# Designing a minibinder for a response regulator from Larkinella soli

A histidine stands on a helix of this target, next to a strand whose backbone edge is open to a partner. The target is a response regulator from Larkinella soli, and the binder is a 65-residue miniprotein. Every structure and outcome here comes from computer prediction, with no experiment to confirm it.

Target sequence: MISSFELKNGQTGCRMLVIEDIPDQWWLIRKTISAYLPGIEPVWTSSLPTTKAYLEECADRSRFPHLILLDLYLPDREAGLAILQRIRQGSASRPIPILVLSHSDRMEDITESYALGANAYIVKPLDPLEWMPHFQTLAAYWLQSASLPGVDPDPGR

Starting binder: MRERVERLMRELLERADPEFVYELSLVERDDGSVLMVRLVAANGTPIYMTVEMLERLVEVLRRQS

This is the structural model for those sequences.
Amino acid sequence: MISSFELKNGQTGCRMLVIEDIPDQWWLIRKTISAYLPGIEPVWTSSLPTTKAYLEECADRSRFPHLILLDLYLPDREAGLAILQRIRQGSASRPIPILVLSHSDRMEDITESYALGANAYIVKPLDPLEWMPHFQTLAAYWLQSASLPGVDPDPGR
Amino acid sequence: MRERVERLMRELLERADPEFVYELSLVERDDGSVLMVRLVAANGTPIYMTVEMLERLVEVLRRQS
Repeated sequence: MISSFELKNGQTGCRMLVIEDIPDQWWLIRKTISAYLPGIEPVWTSSLPTTKAYLEECADRSRFPHLILLDLYLPDREAGLAILQRIRQGSASRPIPILVLSHSDRMEDITESYALGANAYIVKPLDPLEWMPHFQTLAAYWLQSASLPGVDPDPGR
Repeated sequence: MRERVERLMRELLERADPEFVYELSLVERDDGSVLMVRLVAANGTPIYMTVEMLERLVEVLRRQS
């Protein structure tokens, strides 16, 4: 049980990039963040081109998200894996932790996401009430962990 | 390395909310090395994570105690 998310001292907000092609899923994720993770500012992209444009804007402003939530099927797995690869190819975006959310329990999807640099993979059931608490828990822990001294956020760097 | 991952898994089970972490297991490559860690929540939701993420979760929980 997590009663509330606490931001690190002095931090005014953590940004989470949510990559999701279905607007109803985005709305649900945003509502959950607003209710249960109030220190997080979610930003939405819905496709490979819009994600690339967002990351270019981040580079121009030297201001990147602290966490990425990626729905693997956008609408197909090839698009999701391409986004994963694109994020890991950028030097500034490479260390950002990526949590994959997918209805797929196929080991091929899990293994290939890991090989391309995903840090976690949540196999989401159809009912959002069943997976949203786990997303909340992992996001909260990961954001706290990213602030810890001596902890490398990307072991592949 | 396998022993270190298993110790981290036991510590996660001890410190984490049992609703979040109900069962942990290793996912191994063919040569027996650790590929990733599989976590099952009490509601049956599977979560796969890297060893590095396991380390981070345990470290956060240590600081909360």

That histidine is the target's His134. In the starting model, the binder's third strand pairs with the target's backbone from Asn119 to Val123. Its second strand lies against target Tyr114, and its second helix covers target Leu138, Tyr141 and Trp142.

All changes are in the binder, and residue numbers above 65 always belong to the target. Each trial is made on, and compared with, the best design so far, called the template.

## The binder's second and third strands

What does p.Ala41Thr/p.Met49Ile do to the starting design?

The pair is predicted to be advantageous and becomes the template. Ala41, on the second strand, only grazes target His134, whereas threonine rests against it and forms a hydrogen bond. On the third strand, Ile49 keeps methionine's faint contact with Asn119 and Ala120 but not with Leu138. The new hydrogen bond plausibly explains the gain, though neither change is tested alone.

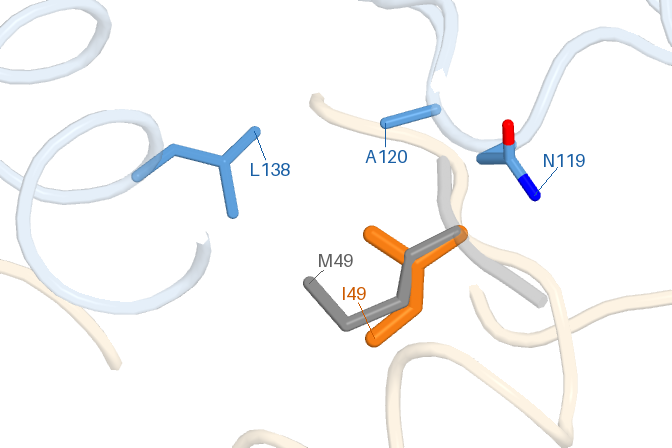
The p.Met49Ile change near Asn119, Ala120 and Leu138, with the old side chain gray, the new one orange and target residues blue. Throughout, dashed lines are the polar contacts of just the one model drawn; some don't hold up in repeat predictions, and the text doesn't count them.

How does the template respond to p.Leu35Lys/p.Ile47Leu?

The predicted effect is severely damaging, and the model cannot place the binder reliably. In the template, Leu35 lies against target Tyr114 and hydrogen-bonds to it through the backbone, while Ile47 meets Ile122. Lysine may bring charge into a nonpolar contact, and leucine favors strands less than isoleucine does. Either could contribute.

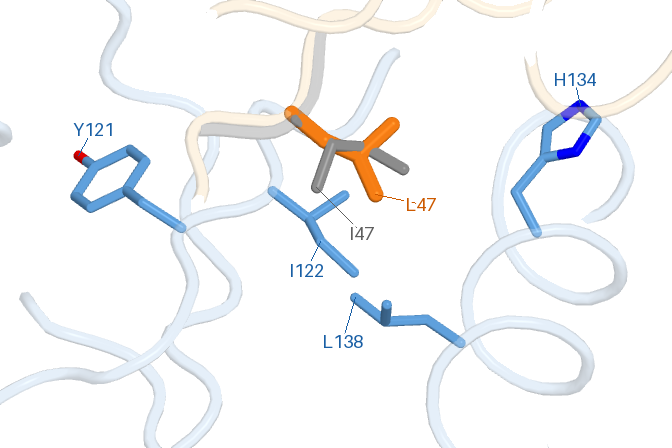
The p.Ile47Leu change with target Tyr121, Ile122, His134 and Leu138.

What comes of p.Leu35Met/p.Thr50Ala?

These changes are predicted to be advantageous, and both are carried forward. Met35 preserves the contacts with target Tyr114 and also reaches Thr111, as a longer, flexible nonpolar chain can. Ala50, just past the third strand, keeps threonine's contacts with Tyr114 and Asn119, including the backbone hydrogen bond to Asn119. The threonine hydroxyl therefore seems dispensable.

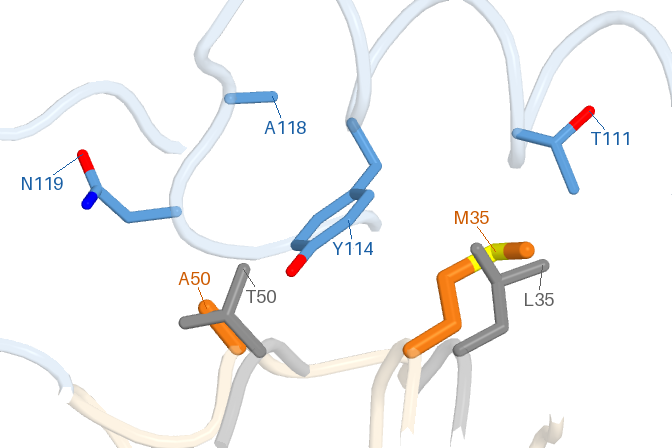
The p.Leu35Met/p.Thr50Ala changes beside target Thr111, Tyr114, Ala118 and Asn119.

## The second helix and the loop at position 17

Does p.Val51Ile/p.Arg63Phe make a difference?

It is predicted to be neutral, so the template stays. Position 51, at the start of the second helix, has no lasting target contact with either side chain. Near the other end, Phe63 leans on Leu148 as arginine does, suggesting that an aromatic ring and arginine's hydrocarbon stem serve similarly there.

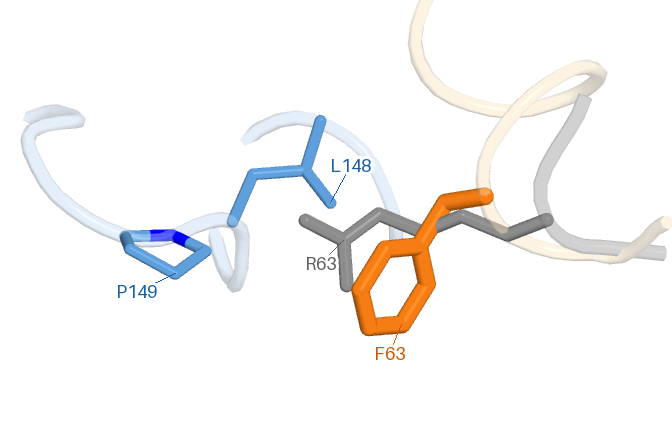
The p.Arg63Phe change near target Leu148 and Pro149.

What happens with p.Asp17Glu/p.Val60Ile?

The prediction marks this pair as damaging, and it is dropped. Val60 sits against target Tyr141, Gln144 and Ser145, and the larger isoleucine loses Gln144. Glu17 merely brushes the target's Met1, where aspartate has no lasting contact. Binder Phe20 also leaves His134, so the extra bulk at position 60 may shift the fit.

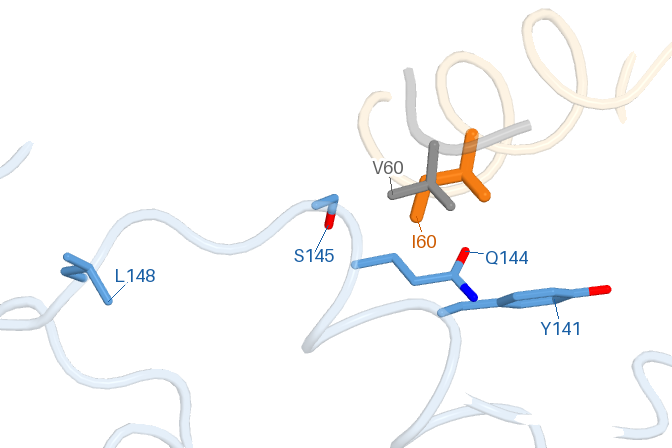
The p.Val60Ile change among target Tyr141, Gln144, Ser145 and Leu148.

How does p.Arg4Tyr/p.Asp17Asn/p.Glu52Lys/p.Leu57Phe fare?

The set is predicted to be tolerated, without a gain to justify keeping it. Positions 4 and 17 stay clear of the target. Lys52 trades a glancing contact with Asn119 for equally faint ones with Asp154 and Arg157. Phe57 covers Leu138 and Tyr141 as leucine does, so this hydrophobic patch appears to have room for a ring.

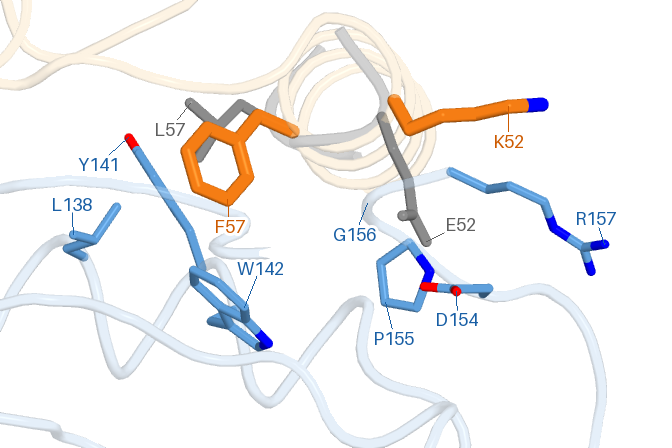
The p.Glu52Lys/p.Leu57Phe changes with target Leu138, Tyr141, Trp142, Asp154 and Arg157.

What is the effect of p.Glu55Lys/p.Arg56Lys?

Predicted to be neutral, this pair leaves the template in place. Position 55 makes no lasting target contact with either charge. Arg56 lies against Trp142 and hydrogen-bonds to Ser145, while lysine simply rests on Ser145. Those arginine contacts appear not to be essential.

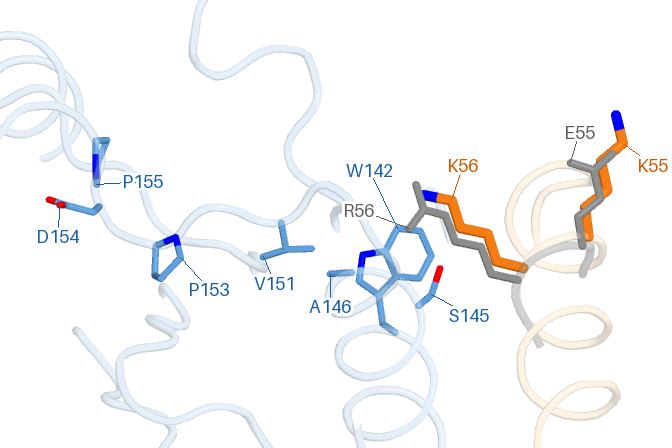
The p.Glu55Lys/p.Arg56Lys changes near target Trp142, Ser145 and Pro153.

## The paired strand and its surroundings

Where does p.Asp17Glu/p.Pro46Ala lead?

It is predicted to be tolerated and is not adopted. Residue 17 stays away from the target. Ala46, on the third strand, retains proline's contact and backbone hydrogen bond with Val123, and such a bond needs no particular side chain. Since Glu17 costs nothing apparent here, Ile60 is the likelier cause of the earlier loss.

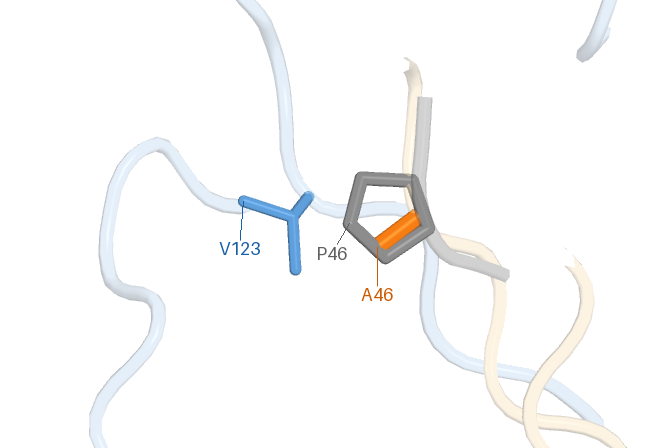
The p.Pro46Ala change next to target Val123.

What follows from p.Glu19Lys/p.Tyr48Arg/p.Ala50Arg/p.Met53Arg?

The combination is predicted to be highly damaging and yields no dependable complex. In the template, Tyr48 covers target Met107, Ile110 and Val123, Ala50 fits against Tyr114 and Asn119, and Met53 meets Leu138 and Trp142. Glu19 only skims His134. Long, charged arginines probably suit these largely nonpolar surfaces poorly, but no single change can be blamed.

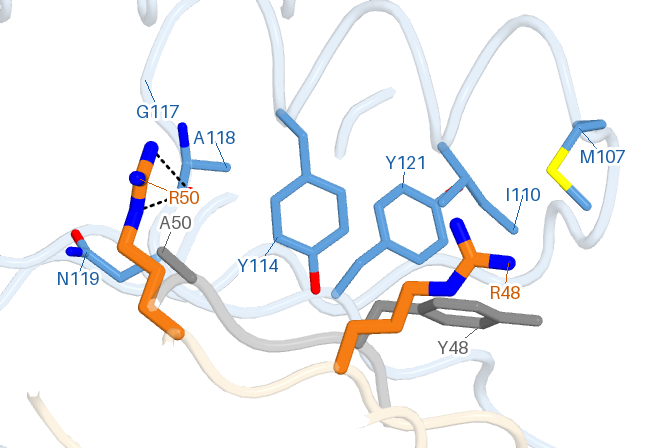
The p.Tyr48Arg/p.Ala50Arg changes with target Met107, Ile110, Tyr114, Asn119 and Tyr121.

How does the interface take p.Phe20Gln/p.Pro46Ile?

The predicted result is neutral, and the template is retained. Phe20, in a loop, spreads over target His134, Thr137, Leu138 and Tyr141. Glutamine covers less but hydrogen-bonds to His134 and Thr137, which may offset the lost nonpolar contact. Ile46 holds Val123 as proline does.

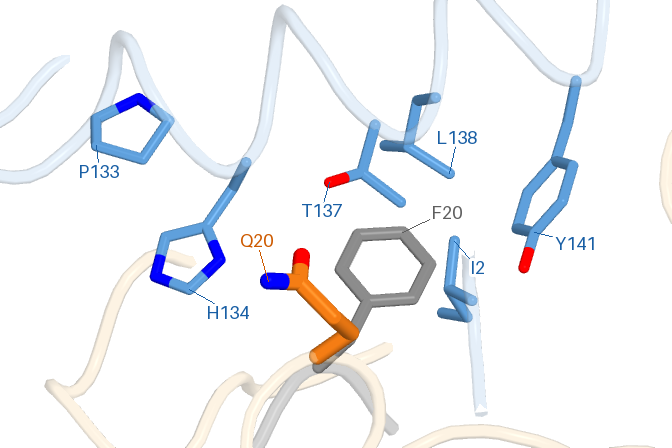
The p.Phe20Gln change beside target His134, Thr137, Leu138 and Tyr141.

What does p.Met1Tyr/p.Pro46Trp bring?

This pair is predicted to be damaging and is set aside. The binder's first residue has no lasting target contact in either form, and Trp46 keeps both the contact and the backbone bond with Val123. The contacts do not explain the loss. Tryptophan may be too bulky where proline, alanine and isoleucine fit.

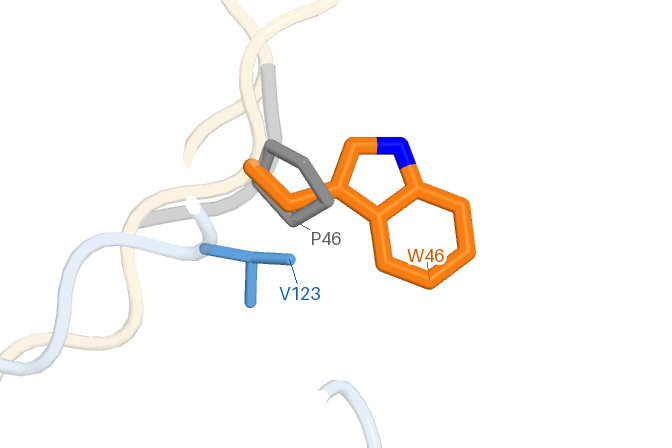
The p.Pro46Trp change next to target Val123.

What is the outcome of p.Asp17Glu/p.Thr45Val/p.Glu52Asp/p.Met53Phe?

Together they are predicted to be advantageous, giving a new template. Phe53 keeps methionine's contacts with target Leu138 and Trp142 and adds Asn119 and Ala120. Val45, with a methyl in place of threonine's hydroxyl, adds Pro125 to its contact with His134. Glu17 grazes Tyr141, Asp52 remains marginal at Asn119, and binder Val60 gains Leu148. Fuller nonpolar contact at positions 45 and 53 is a reasonable explanation, although neither is isolated.

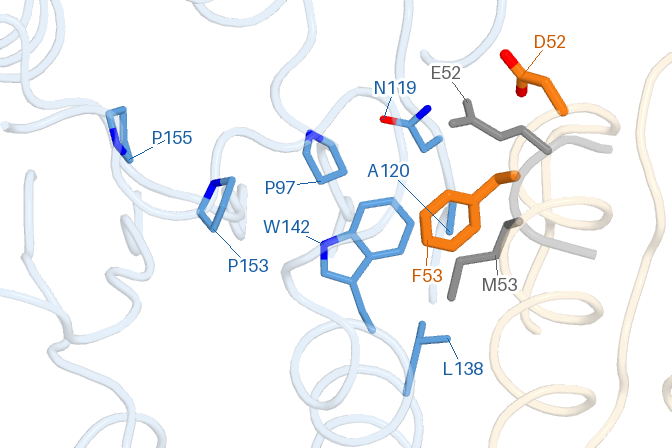
The p.Glu52Asp/p.Met53Phe changes with target Pro97, Asn119, Ala120, Leu138 and Trp142.

How does p.Met35Trp/p.Tyr48Leu compare?

It is predicted to be strongly damaging and is discarded. Trp35 still meets target Thr111 and Tyr114 but loses the backbone hydrogen bond to Tyr114, which now bonds to the backbone at binder positions 48 and 49. Leu48 keeps Ile110 and the pairing with Tyr121, but exchanges Met107 for Tyr114. Enlarging one side chain while shrinking the other seems to rearrange this patch unfavorably.

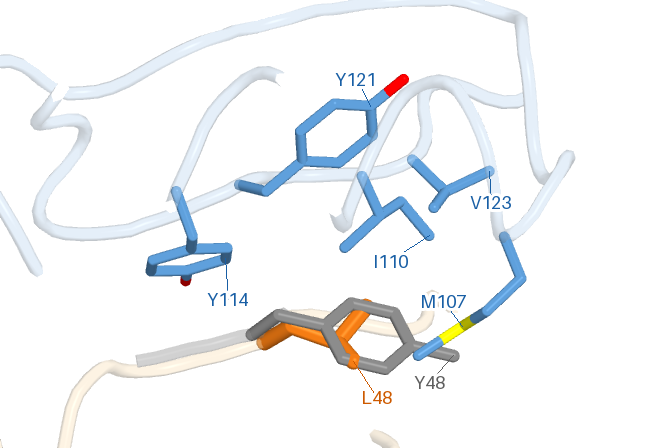
The p.Tyr48Leu change among target Met107, Ile110, Tyr114, Tyr121 and Val123.

## Along the target's helix from Glu130 to Gln144

What becomes of the design with p.Asn43Tyr/p.Leu61Pro?

The model predicts a severely damaging effect, so the template stands. Asn43, in the loop before the third strand, hydrogen-bonds to target His134 and the backbone of Glu130. Tyrosine touches His134 but makes neither bond. Pro61 gives up leucine's contact with Tyr141, and proline tends to disrupt helices. Both changes offer credible reasons for the loss.

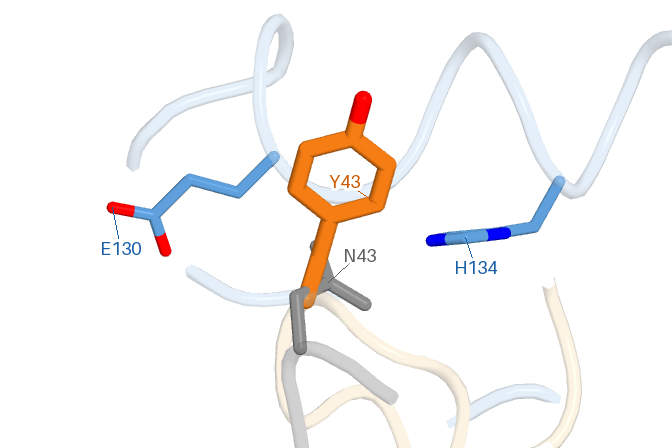
The p.Asn43Tyr change beside target Glu130 and His134.

What results from p.Glu17Val/p.Leu57Gly?

The pair is predicted to be damaging and goes no further. Val17 loses only a faint contact with target Tyr141. Gly57 abandons Leu138 and just brushes Ser145, while binder Met35 loses Thr111 and its hydrogen bond to Tyr114. Glycine probably leaves a gap that leucine or phenylalanine fills, and it may loosen the helix.

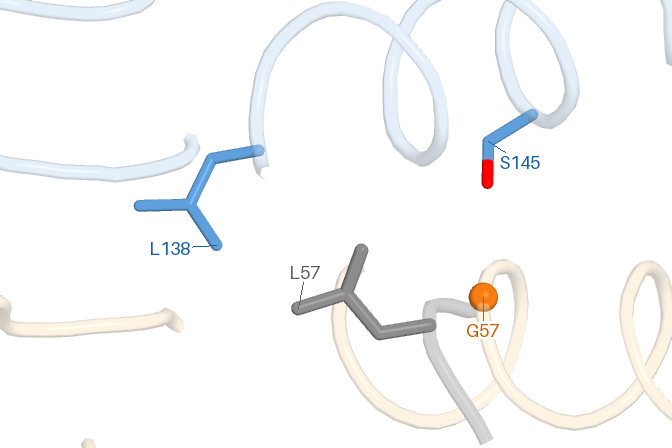
The p.Leu57Gly change near target Leu138 and Ser145.

How does p.Phe20Ile/p.Ile47Asn turn out?

These changes are predicted to be tolerated but are not kept. Ile20 retains target Thr137 and Leu138 while losing His134 and Tyr141, and Asn47 still meets Ile122. The hydrogen bonds from binder Met35 and Thr41 also disappear, so the contacts do not explain the even result. Position 47 seemingly need not be isoleucine, which shifts suspicion toward Lys35 in the earlier pairing with Leu47.

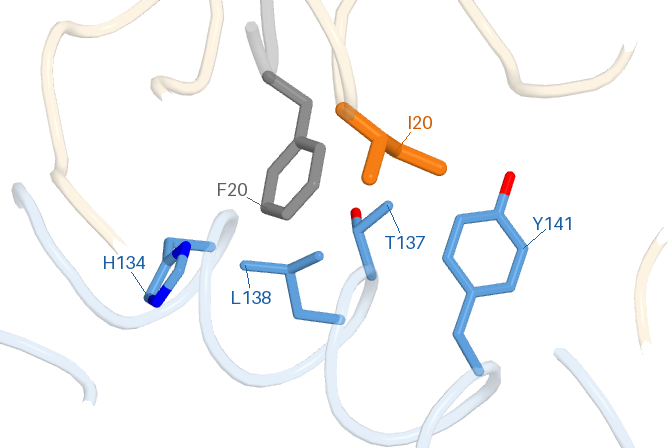
The p.Phe20Ile change with target His134, Thr137, Leu138 and Tyr141.

Does p.Glu17Gln/p.Arg56His alter the picture?

The predicted effect is neutral, and the template is unchanged. Gln17 settles against the target's Met1 instead of grazing Tyr141. His56 keeps arginine's contact with Trp142 and adds a hydrogen bond to Ser145, while binder Val60 and Arg63 both leave Leu148. Gains and losses may roughly cancel.

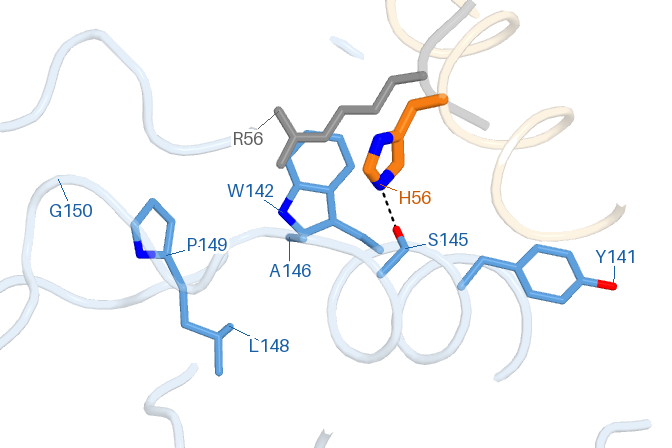
The p.Arg56His change near target Tyr141, Trp142, Ser145 and Leu148.

## The third strand and its flanking contacts

What does the template make of p.Val45Tyr/p.Ala50Leu/p.Arg56Gln/p.Arg63His?

This set is predicted to be very damaging, with no trustworthy placement of the binder. In the template, Val45 nestles against target Pro125 and His134, and Ala50 against Tyr114 and Asn119. Larger side chains could crowd both ends of the strand pairing. Arg56 and Arg63, which meet Trp142 and Leu148, accept other replacements and are weaker suspects.

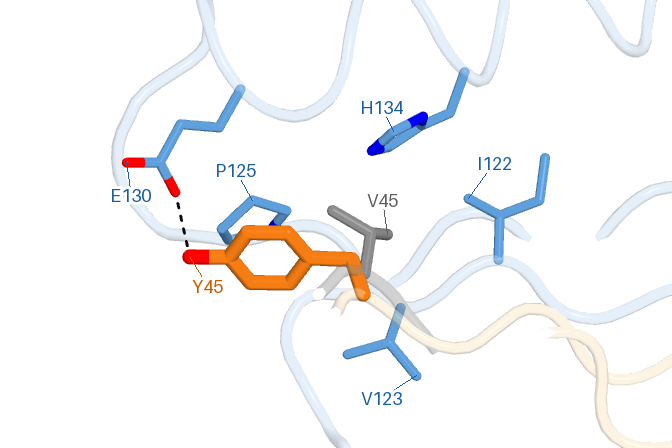
The p.Val45Tyr change among target Ile122, Val123, Pro125, Glu130 and His134.

And what about p.Phe20Ala/p.Tyr48Lys?

A severely damaging outcome is predicted, and the binder's position becomes uncertain. Alanine removes the ring lying along the target's helix from His134 to Tyr141. Lysine replaces the ring covering Met107 and Ile110 with a charged chain. Every trial that replaces Tyr48 fares much worse, which points to that position, although each includes other changes.

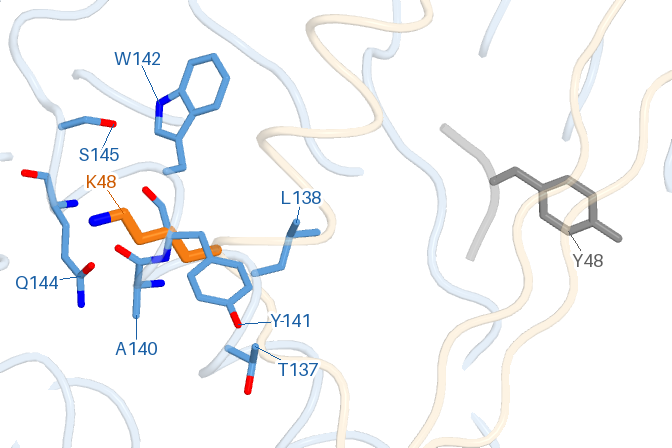
The p.Tyr48Lys variant laid onto the earlier design's pose, with target Thr137, Leu138, Tyr141, Trp142 and Ser145.

## The whole interface

The best design carries p.Asp17Glu/p.Leu35Met/p.Ala41Thr/p.Thr45Val/p.Met49Ile/p.Thr50Ala/p.Glu52Asp/p.Met53Phe. It is predicted to be far better than the start, and its interface is modelled with confidence.

Its sequence is: MRERVERLMRELLERAEPEFVYELSLVERDDGSVMMVRLVTANGVPIYIAVDFLERLVEVLRRQS

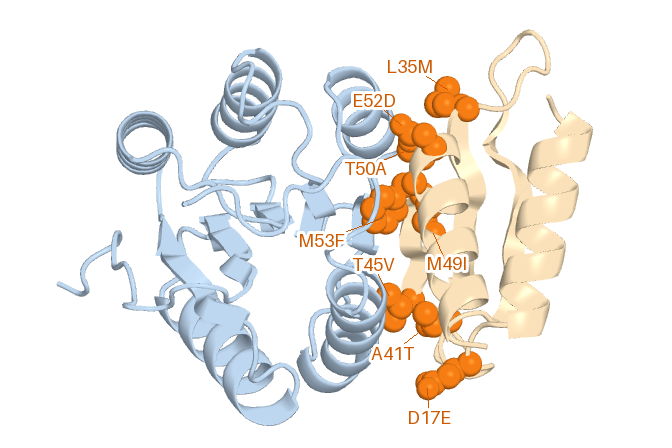
The whole final complex, with the target pale blue, the binder pale orange and side chains that differ from the start as orange spheres.

What does this target want from a binder?

The predictions favor a strand that pairs through binder positions 46, 48 and 50 with target Val123, Tyr121 and Asn119. Around it, they favor tyrosine at 48 over Met107 and Ile110, methionines at 35 and 36 against Thr111 and Tyr114, and a small residue at 50. Near target His134, the preferred arrangement has the hydrogen-bonding Thr41 and Asn43 beside a compact, nonpolar Val45.

On the binder's second helix, the predictions favor phenylalanine at 53, a substantial hydrophobic residue at 57, valine at 60 and leucine at 61, covering the target from Leu138 to Leu148. Positions 17, 20, 46, 47, 56 and 63 accept some variety.

They disfavor positive charge at 35, 48, 50 and 53, large rings at 35, 43, 45 and 46, extra bulk at 50 and 60, and glycine or proline in the contacting helix. Because every trial combines changes, these preferences for individual positions remain inferences.